# A minibinder against an SH3 domain-containing protein from Vagococcus lutrae

The target was an SH3 domain-containing protein from *Vagococcus lutrae*, possibly just one domain of it.

Target sequence: MPSKPETSKPQPAPSGWYAEKARFKSNQGNEPIMILDRVPNGKIIGKIYPGDKVKYDAVKHEDGYVWIRQTRSKGYGDIAIGKDNGVKRTESWGPCY

Starting binder: EREAAIAFFRRFFRRNARRMPRRMRPFFLRMFFRLRRGDGVNFRIFVNFIQFIENGGFDDDDD

This is the structural model for those sequences.
Amino acid sequence: MPSKPETSKPQPAPSGWYAEKARFKSNQGNEPIMILDRVPNGKIIGKIYPGDKVKYDAVKHEDGYVWIRQTRSKGYGDIAIGKDNGVKRTESWGPCY
Amino acid sequence: EREAAIAFFRRFFRRNARRMPRRMRPFFLRMFFRLRRGDGVNFRIFVNFIQFIENGGFDDDDD
């Protein structure tokens, strides 16, 4: 299994996003994961199903979750991929590769 | 009033618990508490979440 890539860019997006280009595959659990147009005060704009893969270019730790950001032609798609406690990741919902 | 809004939210969660991703329930609760504190920015977003759930947005499959 590929390991999660290390952050390759020092410049995060606004509000503490940091650069990381990789893919996430949802393979833990049998429920969908929602997509927000921004974290934390964004609207639900979609969901991904178990088994879905997404490419992303940034990561943020917010609200007890690890979020990945998919840059879109207009705006963003932010997706929770696991939980953290503000210090370390406590739960993973799939691999990043 | 505040008490009516809390009662509505509790009823909504009870009615729709199985239609929400269990892993994101803490997120929804935090959004509600921000709304209760008078964070008007979250009202429109809260309504969006309610409508998404009521329209079957998180239903995993066709029935």
């Amino acid at each position: 299994m590929p390991s999660k890539p290390e952050t390759s860019k020092p410049q995060p997006a606004p509000s503490g996003w940091y650069a990381e280009k990789a893919r996430f595959k949802s393979n833990q659990g049998n429920e969908p994961i929602m997509i927000l147009d921004r974290v934390p005060n964004g609207k639900i704009i979609g969901k991904i199903y178990p088994g879905d893969k997404v490419k992303y270019d940034a990561v943020k730790h917010e609200d007890g979750y690890v979020w990945i950001r998919q840059t879109r032609s207009k705006g963003y798609g932010d997706i929770a991929i696991g939980k953290d406690n503000g210090v370390k990741r406590t739960e993973s919902w799939g691999p990043c590769y | 009033e505040r008490e009516a809004a809390i009662a509505f939210f509790r009823r909504f969660f009870r009615r729709n618990a199985r239609r929400m991703p269990r892993r994101m329930r803490p997120f929804f609760l935090r959004m509600f508490f921000r709304l209760r504190r008078g964070d008007g920015v979250n009202f429109r977003i809260f309504v969006n979440f309610i409508q998404f759930i009521e329209n079957g947005g998180f239903d995993d499959d066709d029935d």

Every structure and every effect on binding described here was predicted by computer, and none was measured.

## The binder's helices and tail

The first mutant combined F27->E and F49->Y. In the binder's second helix, F27 lay against target M34, L36, Y65 and W67, while F49 in the third helix met target L36 and I44. The pair was predicted to destabilize the complex severely, and no reliable binding mode emerged. A carboxylate among hydrophobic side chains was a likely cause, although the two mutations were not separated.

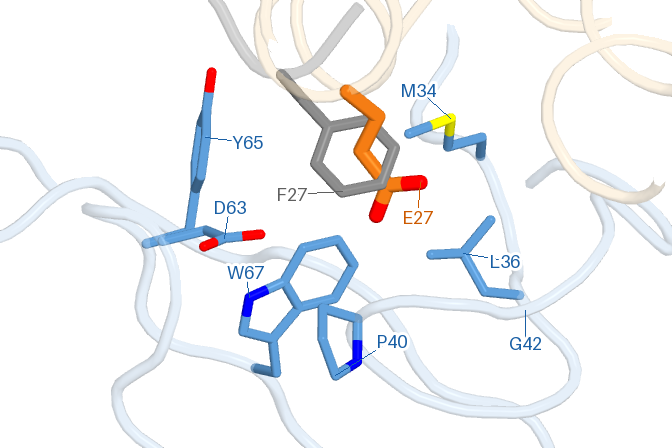
F27->E overlaid on the parent's pose near target M34, L36, Y65 and W67, with the old side chain gray, the new one orange and target residues blue. Each close-up shows one of several predicted models, with close polar atoms joined by dashes; the description keeps to bonds found in a majority of the models.

A5->Q changed a first-helix residue that had no consistent contact with the target. This mutant ranked far below the parent and could not be placed with confidence. The contacts offered no explanation, though an effect on the binder's own fold was possible.

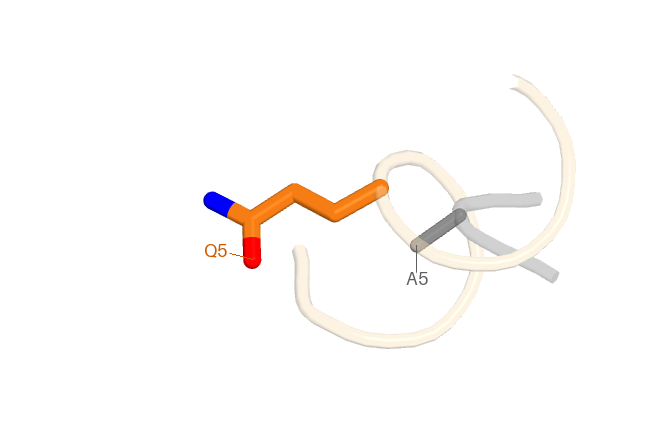
A5->Q overlaid on the parent's pose, with no target residue near enough to draw.

R30->K came with D60->E. Binder R30 rested against target D63, and D60 in the tail grazed target Y49. The mutant ranked much lower, with an uncertain pose. Both substitutions preserved charge, so length or shape may have mattered, but neither could be singled out.

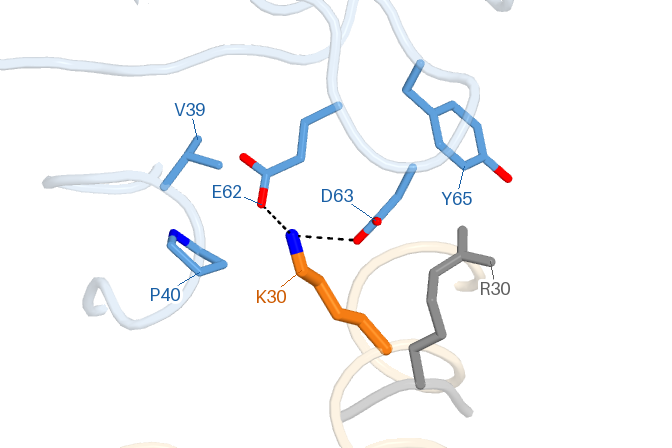
R30->K beside target P40, E62, D63 and Y65.

F28->Y and F52->M altered binder rings that touched target M34 and I44, respectively. Together they were predicted to destabilize the complex greatly, leaving no dependable pose. Either an added hydroxyl or the loss of a rigid ring could have disturbed the hydrophobic packing.

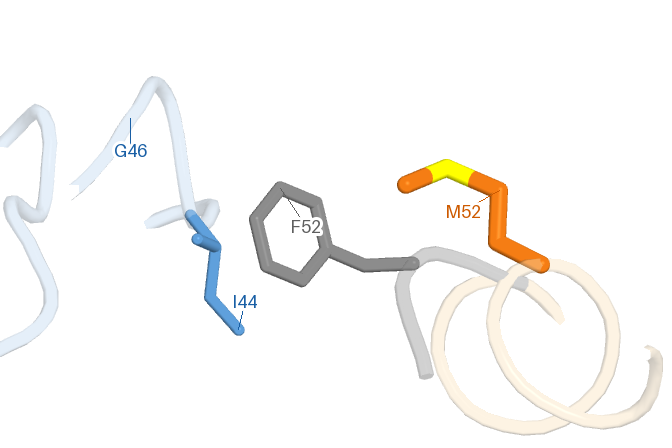
F52->M overlaid on the parent's pose near target I44 and G46.

F46->M and D63->Q replaced two binder residues without steady target contacts. The mutant ranked higher and became the parent. M46 still stayed off the target, and Q63 only brushed target Y49. Elsewhere, binder V41 gained contact with target N41 and binder F49 with target K43, while D59 lost its backbone hydrogen bond to target K47. The benefit may have been indirect, through a small shift in how the binder sat.

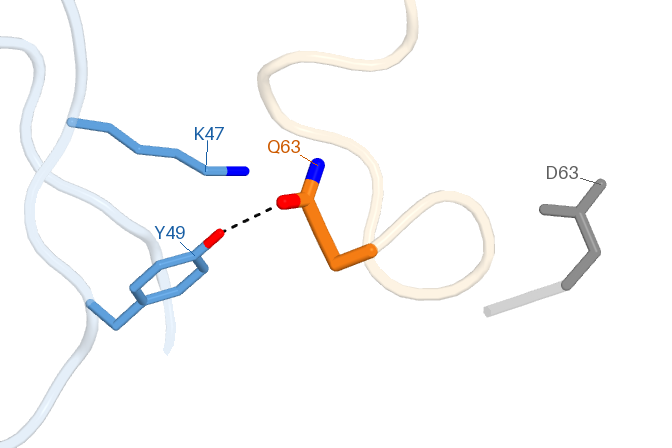
D63->Q near target K47 and Y49, with the earlier binder overlaid on the mutant's pose.

## The contacts around target E31 and K43

R23->Y was paired with I45->V. Binder R23 formed a salt bridge with target E31, hydrogen-bonded to the backbone of Q28 and E31, and leaned on W93; its own backbone bonded to E31 and Y65. Binder I45 only skimmed the target's loop around N41. The mutant ranked far lower and had no well-defined pose. Losing the arginine's polar network seemed the likelier cause.

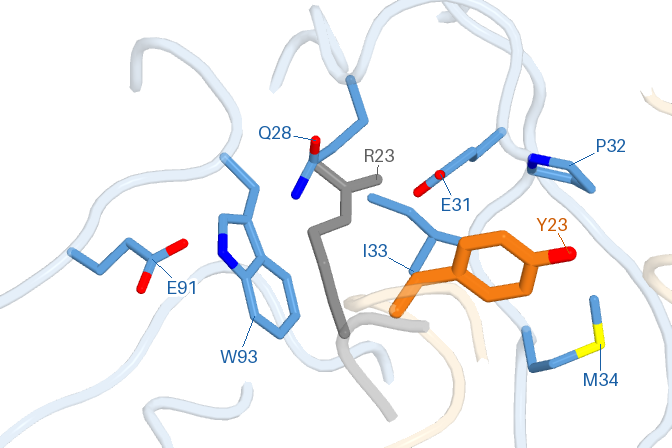
R23->Y among target Q28, E31, I33 and W93.

R23->Y was then made alone, replacing that same network. It too was predicted to destabilize the complex strongly, again without a trustworthy pose. The tyrosine was therefore enough to cause a large drop, probably because a neutral ring could not pair with target E31 as a flexible cation did.

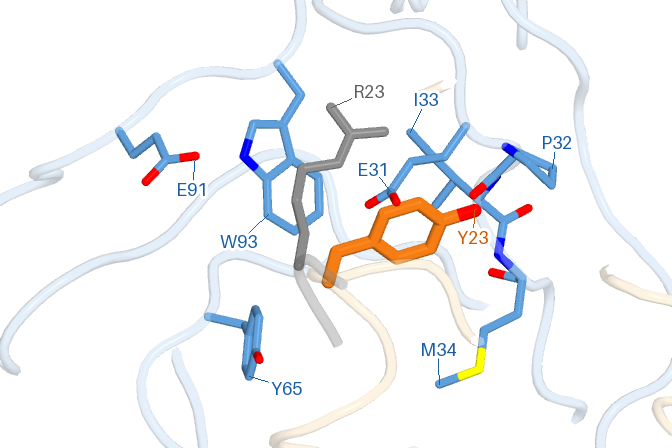
R23->Y overlaid on the parent's pose near target E31, Y65 and W93.

R44->D and F49->W both fell in the third helix. Binder R44 sat close to the like-charged target K43, and F49 touched target L36, K43 and I44. The combination was predicted to stabilize the complex and was carried forward. D44 lightly touched K43, while W49 met M34 and I44 and hydrogen-bonded to the backbone of target G42. Relief of charge repulsion and the new bond were both plausible contributors.

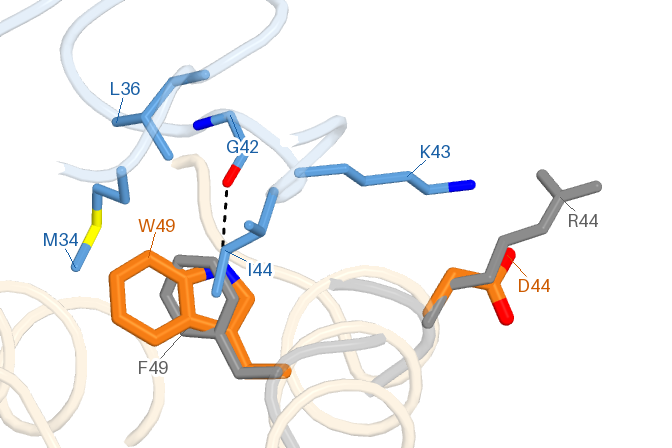
R44->D and F49->W beside target M34, L36, G42, K43 and I44.

R23->Y appeared next with M24->F. Beside the arginine's polar contacts, binder M24 nestled among target M34, Y65, W67, A80 and W93. This mutant ranked far beneath the parent. Y23 bonded to the backbone of target P32 and M34 but had no salt bridge, and F24 touched only M34 and I44. The helix appeared to have shifted, pulling position 24 out of its pocket.

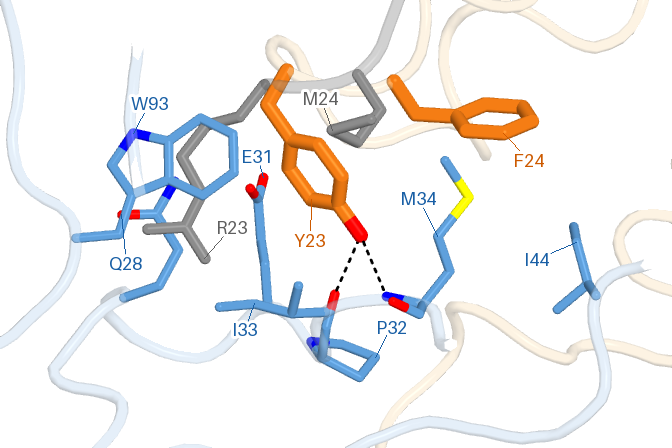
R23->Y and M24->F near target E31, P32, M34, I44 and W93.

P21->Y and R23->L changed a binder loop proline that grazed target E31 and P32, along with the arginine paired with E31. A large destabilization was predicted, and the binder's placement became unreliable. This fitted a need for positive charge at position 23, though removing the proline may also have loosened the start of the helix.

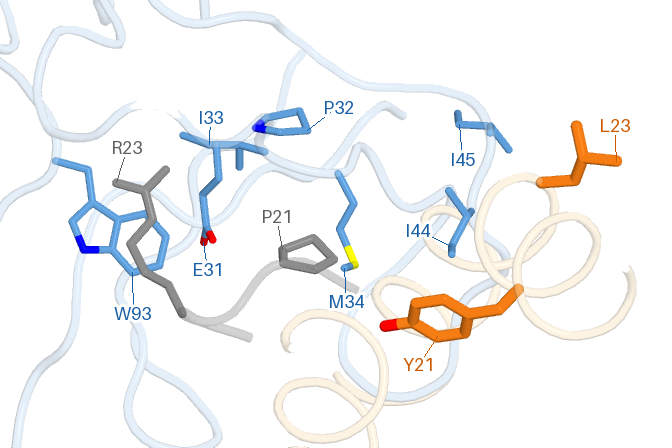
P21->Y and R23->L overlaid on the parent's pose near target E31, P32 and W93.

## Target I44 and the pocket beside W93

R22->Q was combined with F52->H. Binder R22 bonded to target E31 through its backbone, and F52 covered target I44 and G46. The mutant ranked lower. Q22 kept the backbone bond, whereas H52 retained I44 but lost G46. A smaller, more polar ring may have covered that surface less well, although the lost arginine charge could also have counted.

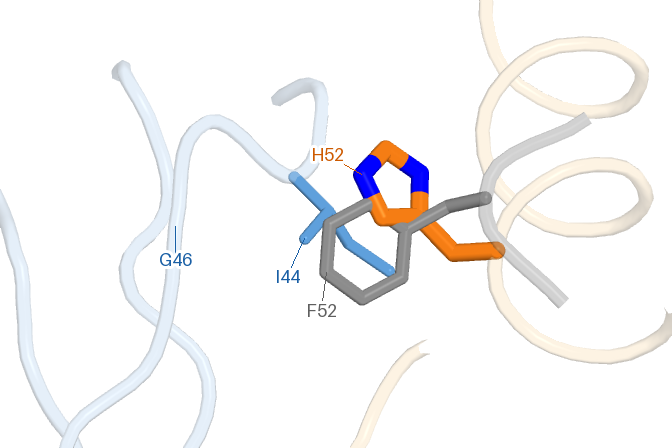
F52->H beside target I44 and G46.

M24->F came with G57->Q. Binder M24 occupied the pocket lined by target M34, Y65, W67, A80 and W93, and G57 made a backbone hydrogen bond to target K47. The pair was predicted to destabilize the complex. F24 gained I33 but lost Y65 and W67, and Q57 added a side-chain bond to K47. Binder R23 also lost some contact with E31, so the ring may have unsettled its neighbor, or the tail may have needed glycine's flexibility.

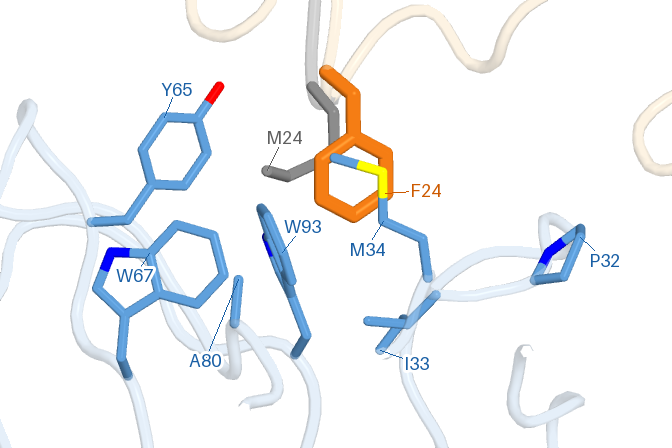
M24->F among target I33, M34, Y65, W67, A80 and W93.

R23->K, W49->Y and D60->I were made together. Binder R23 held its network around target E31, W49 touched target M34 and I44 and bonded to G42, and D60 had no lasting contact. The triple mutant ranked higher and became the parent. K23 lay against target Q28 and W93 and kept the backbone bond to Y65, although no salt bridge appeared. Y49 preserved the G42 bond while touching K43 and I44, and I60 reached target N30. The gain could not be assigned to one mutation, but lysine was evidently tolerated at position 23.

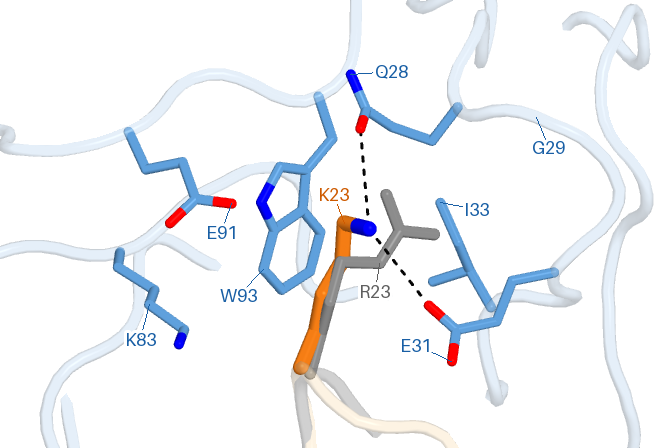
R23->K near target Q28, E31, K83 and W93.

M24->F was then made alone in this parent, where the methionine still filled the pocket beside target W93. It was predicted to stabilize the complex and was kept. F24 contacted target I33, M34, Y65, A80 and W93, and the larger ring probably filled the site better. Its earlier appearances had included R23->Y or G57->Q and a different parent, showing how a mutation's company can mask its effect.

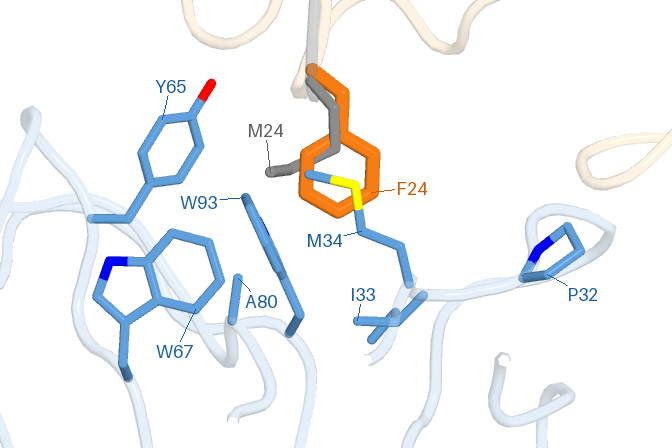
M24->F in the pocket of target I33, M34, Y65, A80 and W93.

F24->P and M31->Q replaced that ring and a binder methionine that only skimmed target N41 and D63. The mutant fell far down the ranking. P24 touched Y65, W67, A80 and W93 but not I33 or M34, while Q31 remained peripheral. Binder F27 also lost its backbone bond to target Y65. Proline probably underfilled the pocket and may have distorted the helix, though it was not tested alone.

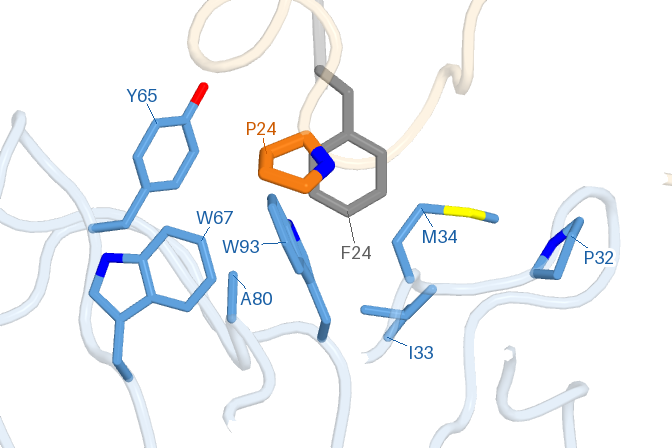
F24->P among target I33, M34, Y65, W67 and W93.

## The rim from target Q28 to K47

K23->L replaced a binder lysine that, in the current parent, formed a salt bridge with target E31 and a hydrogen bond with Q28, and rested on W93. It was predicted to destabilize the complex sharply. L23 still touched all of these residues but made neither polar interaction, and a new salt bridge from binder R22 to E31 did not compensate. Hydrophobic contact alone seemed insufficient here.

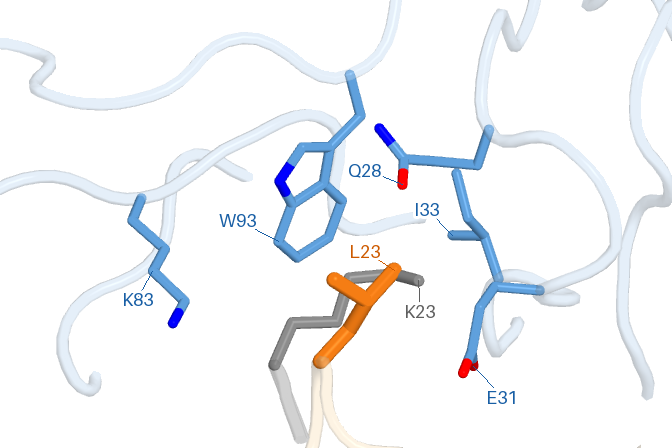
K23->L beside target Q28, E31 and W93.

Y49->W changed the binder tyrosine that bonded to the backbone of target G42 and touched I44. The mutant ranked much lower than the parent. W49 kept both interactions and added target M34 and L36, while binder F28 lost contact with I44. Crowding was possible, but the contacts did not explain so large a drop. Tryptophan had been part of an earlier gain, which may have owed more to R44->D or depended on that parent.

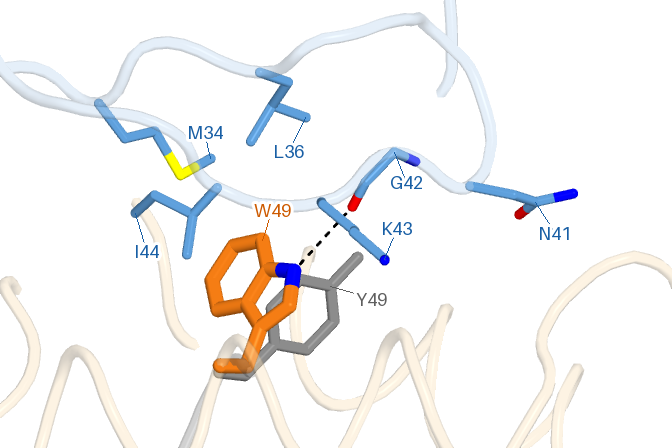
Y49->W near target M34, L36, G42 and I44.

N48->Q was paired with G57->W. Binder N48 lay against target K43 and bonded to the backbone of I44, while G57 bonded through its backbone to target K47. A large loss of stability was predicted. Both bonds survived, Q48 gained further contact with I44, and W57 spread over I44, G46 and K47. The added contacts did not account for the result, though replacing glycine may have strained the tail.

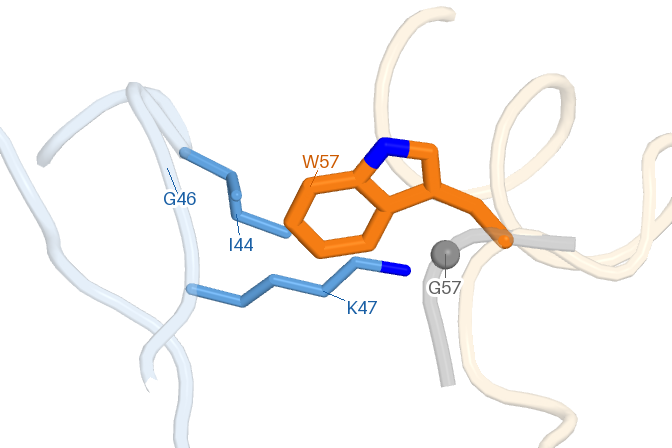
G57->W beside target I44, G46 and K47.

## The interface as a whole

The best design was the parent produced by the lone M24->F mutation. It carried R23->K, M24->F, R44->D, F46->M, F49->Y, D60->I and D63->Q, ranked far above the start, and had a confidently predicted interface.

Final binder: EREAAIAFFRRFFRRNARRMPRKFRPFFLRMFFRLRRGDGVNFDIMVNYIQFIENGGFDIDDQ

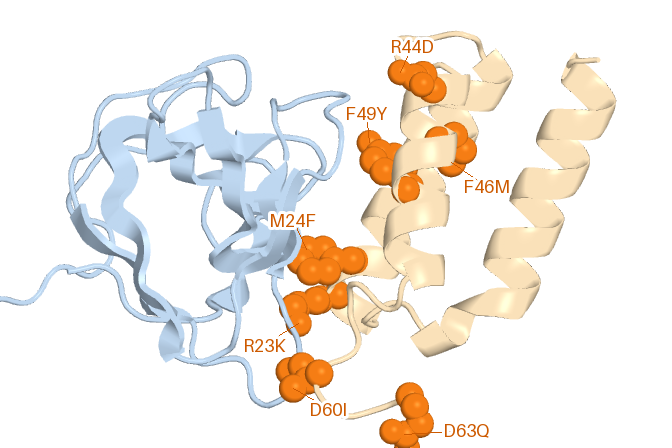
The final complex, with the target pale blue, the binder pale orange and the side chains changed from the start as orange spheres.

The predictions favored a hydrophobic center on the binder's second helix: phenylalanine at 24 in the pocket of target I33, M34, Y65, A80 and W93, and F27 against target M34, L36, Y65 and W67. Beside it, position 23 did best with a long, positive side chain near target Q28 and E31. Binder R30 and R34 met target D63.

Along the third helix, the favored design placed aspartate at 44 opposite target K43, with N48 and Y49 bonding to the target backbone at I44 and G42. Binder F28 and F52 covered target I44, and G57 bonded to target K47. Most of these preferences rested on combined mutations and were less certain.

The clearest things to avoid were tyrosine or leucine at binder position 23, tryptophan at 49 in the final background, and glutamine at 5, despite its distance from the target. With less direct evidence, the predictions also disfavored charge at 27, proline at 24, and replacement of F52 or G57.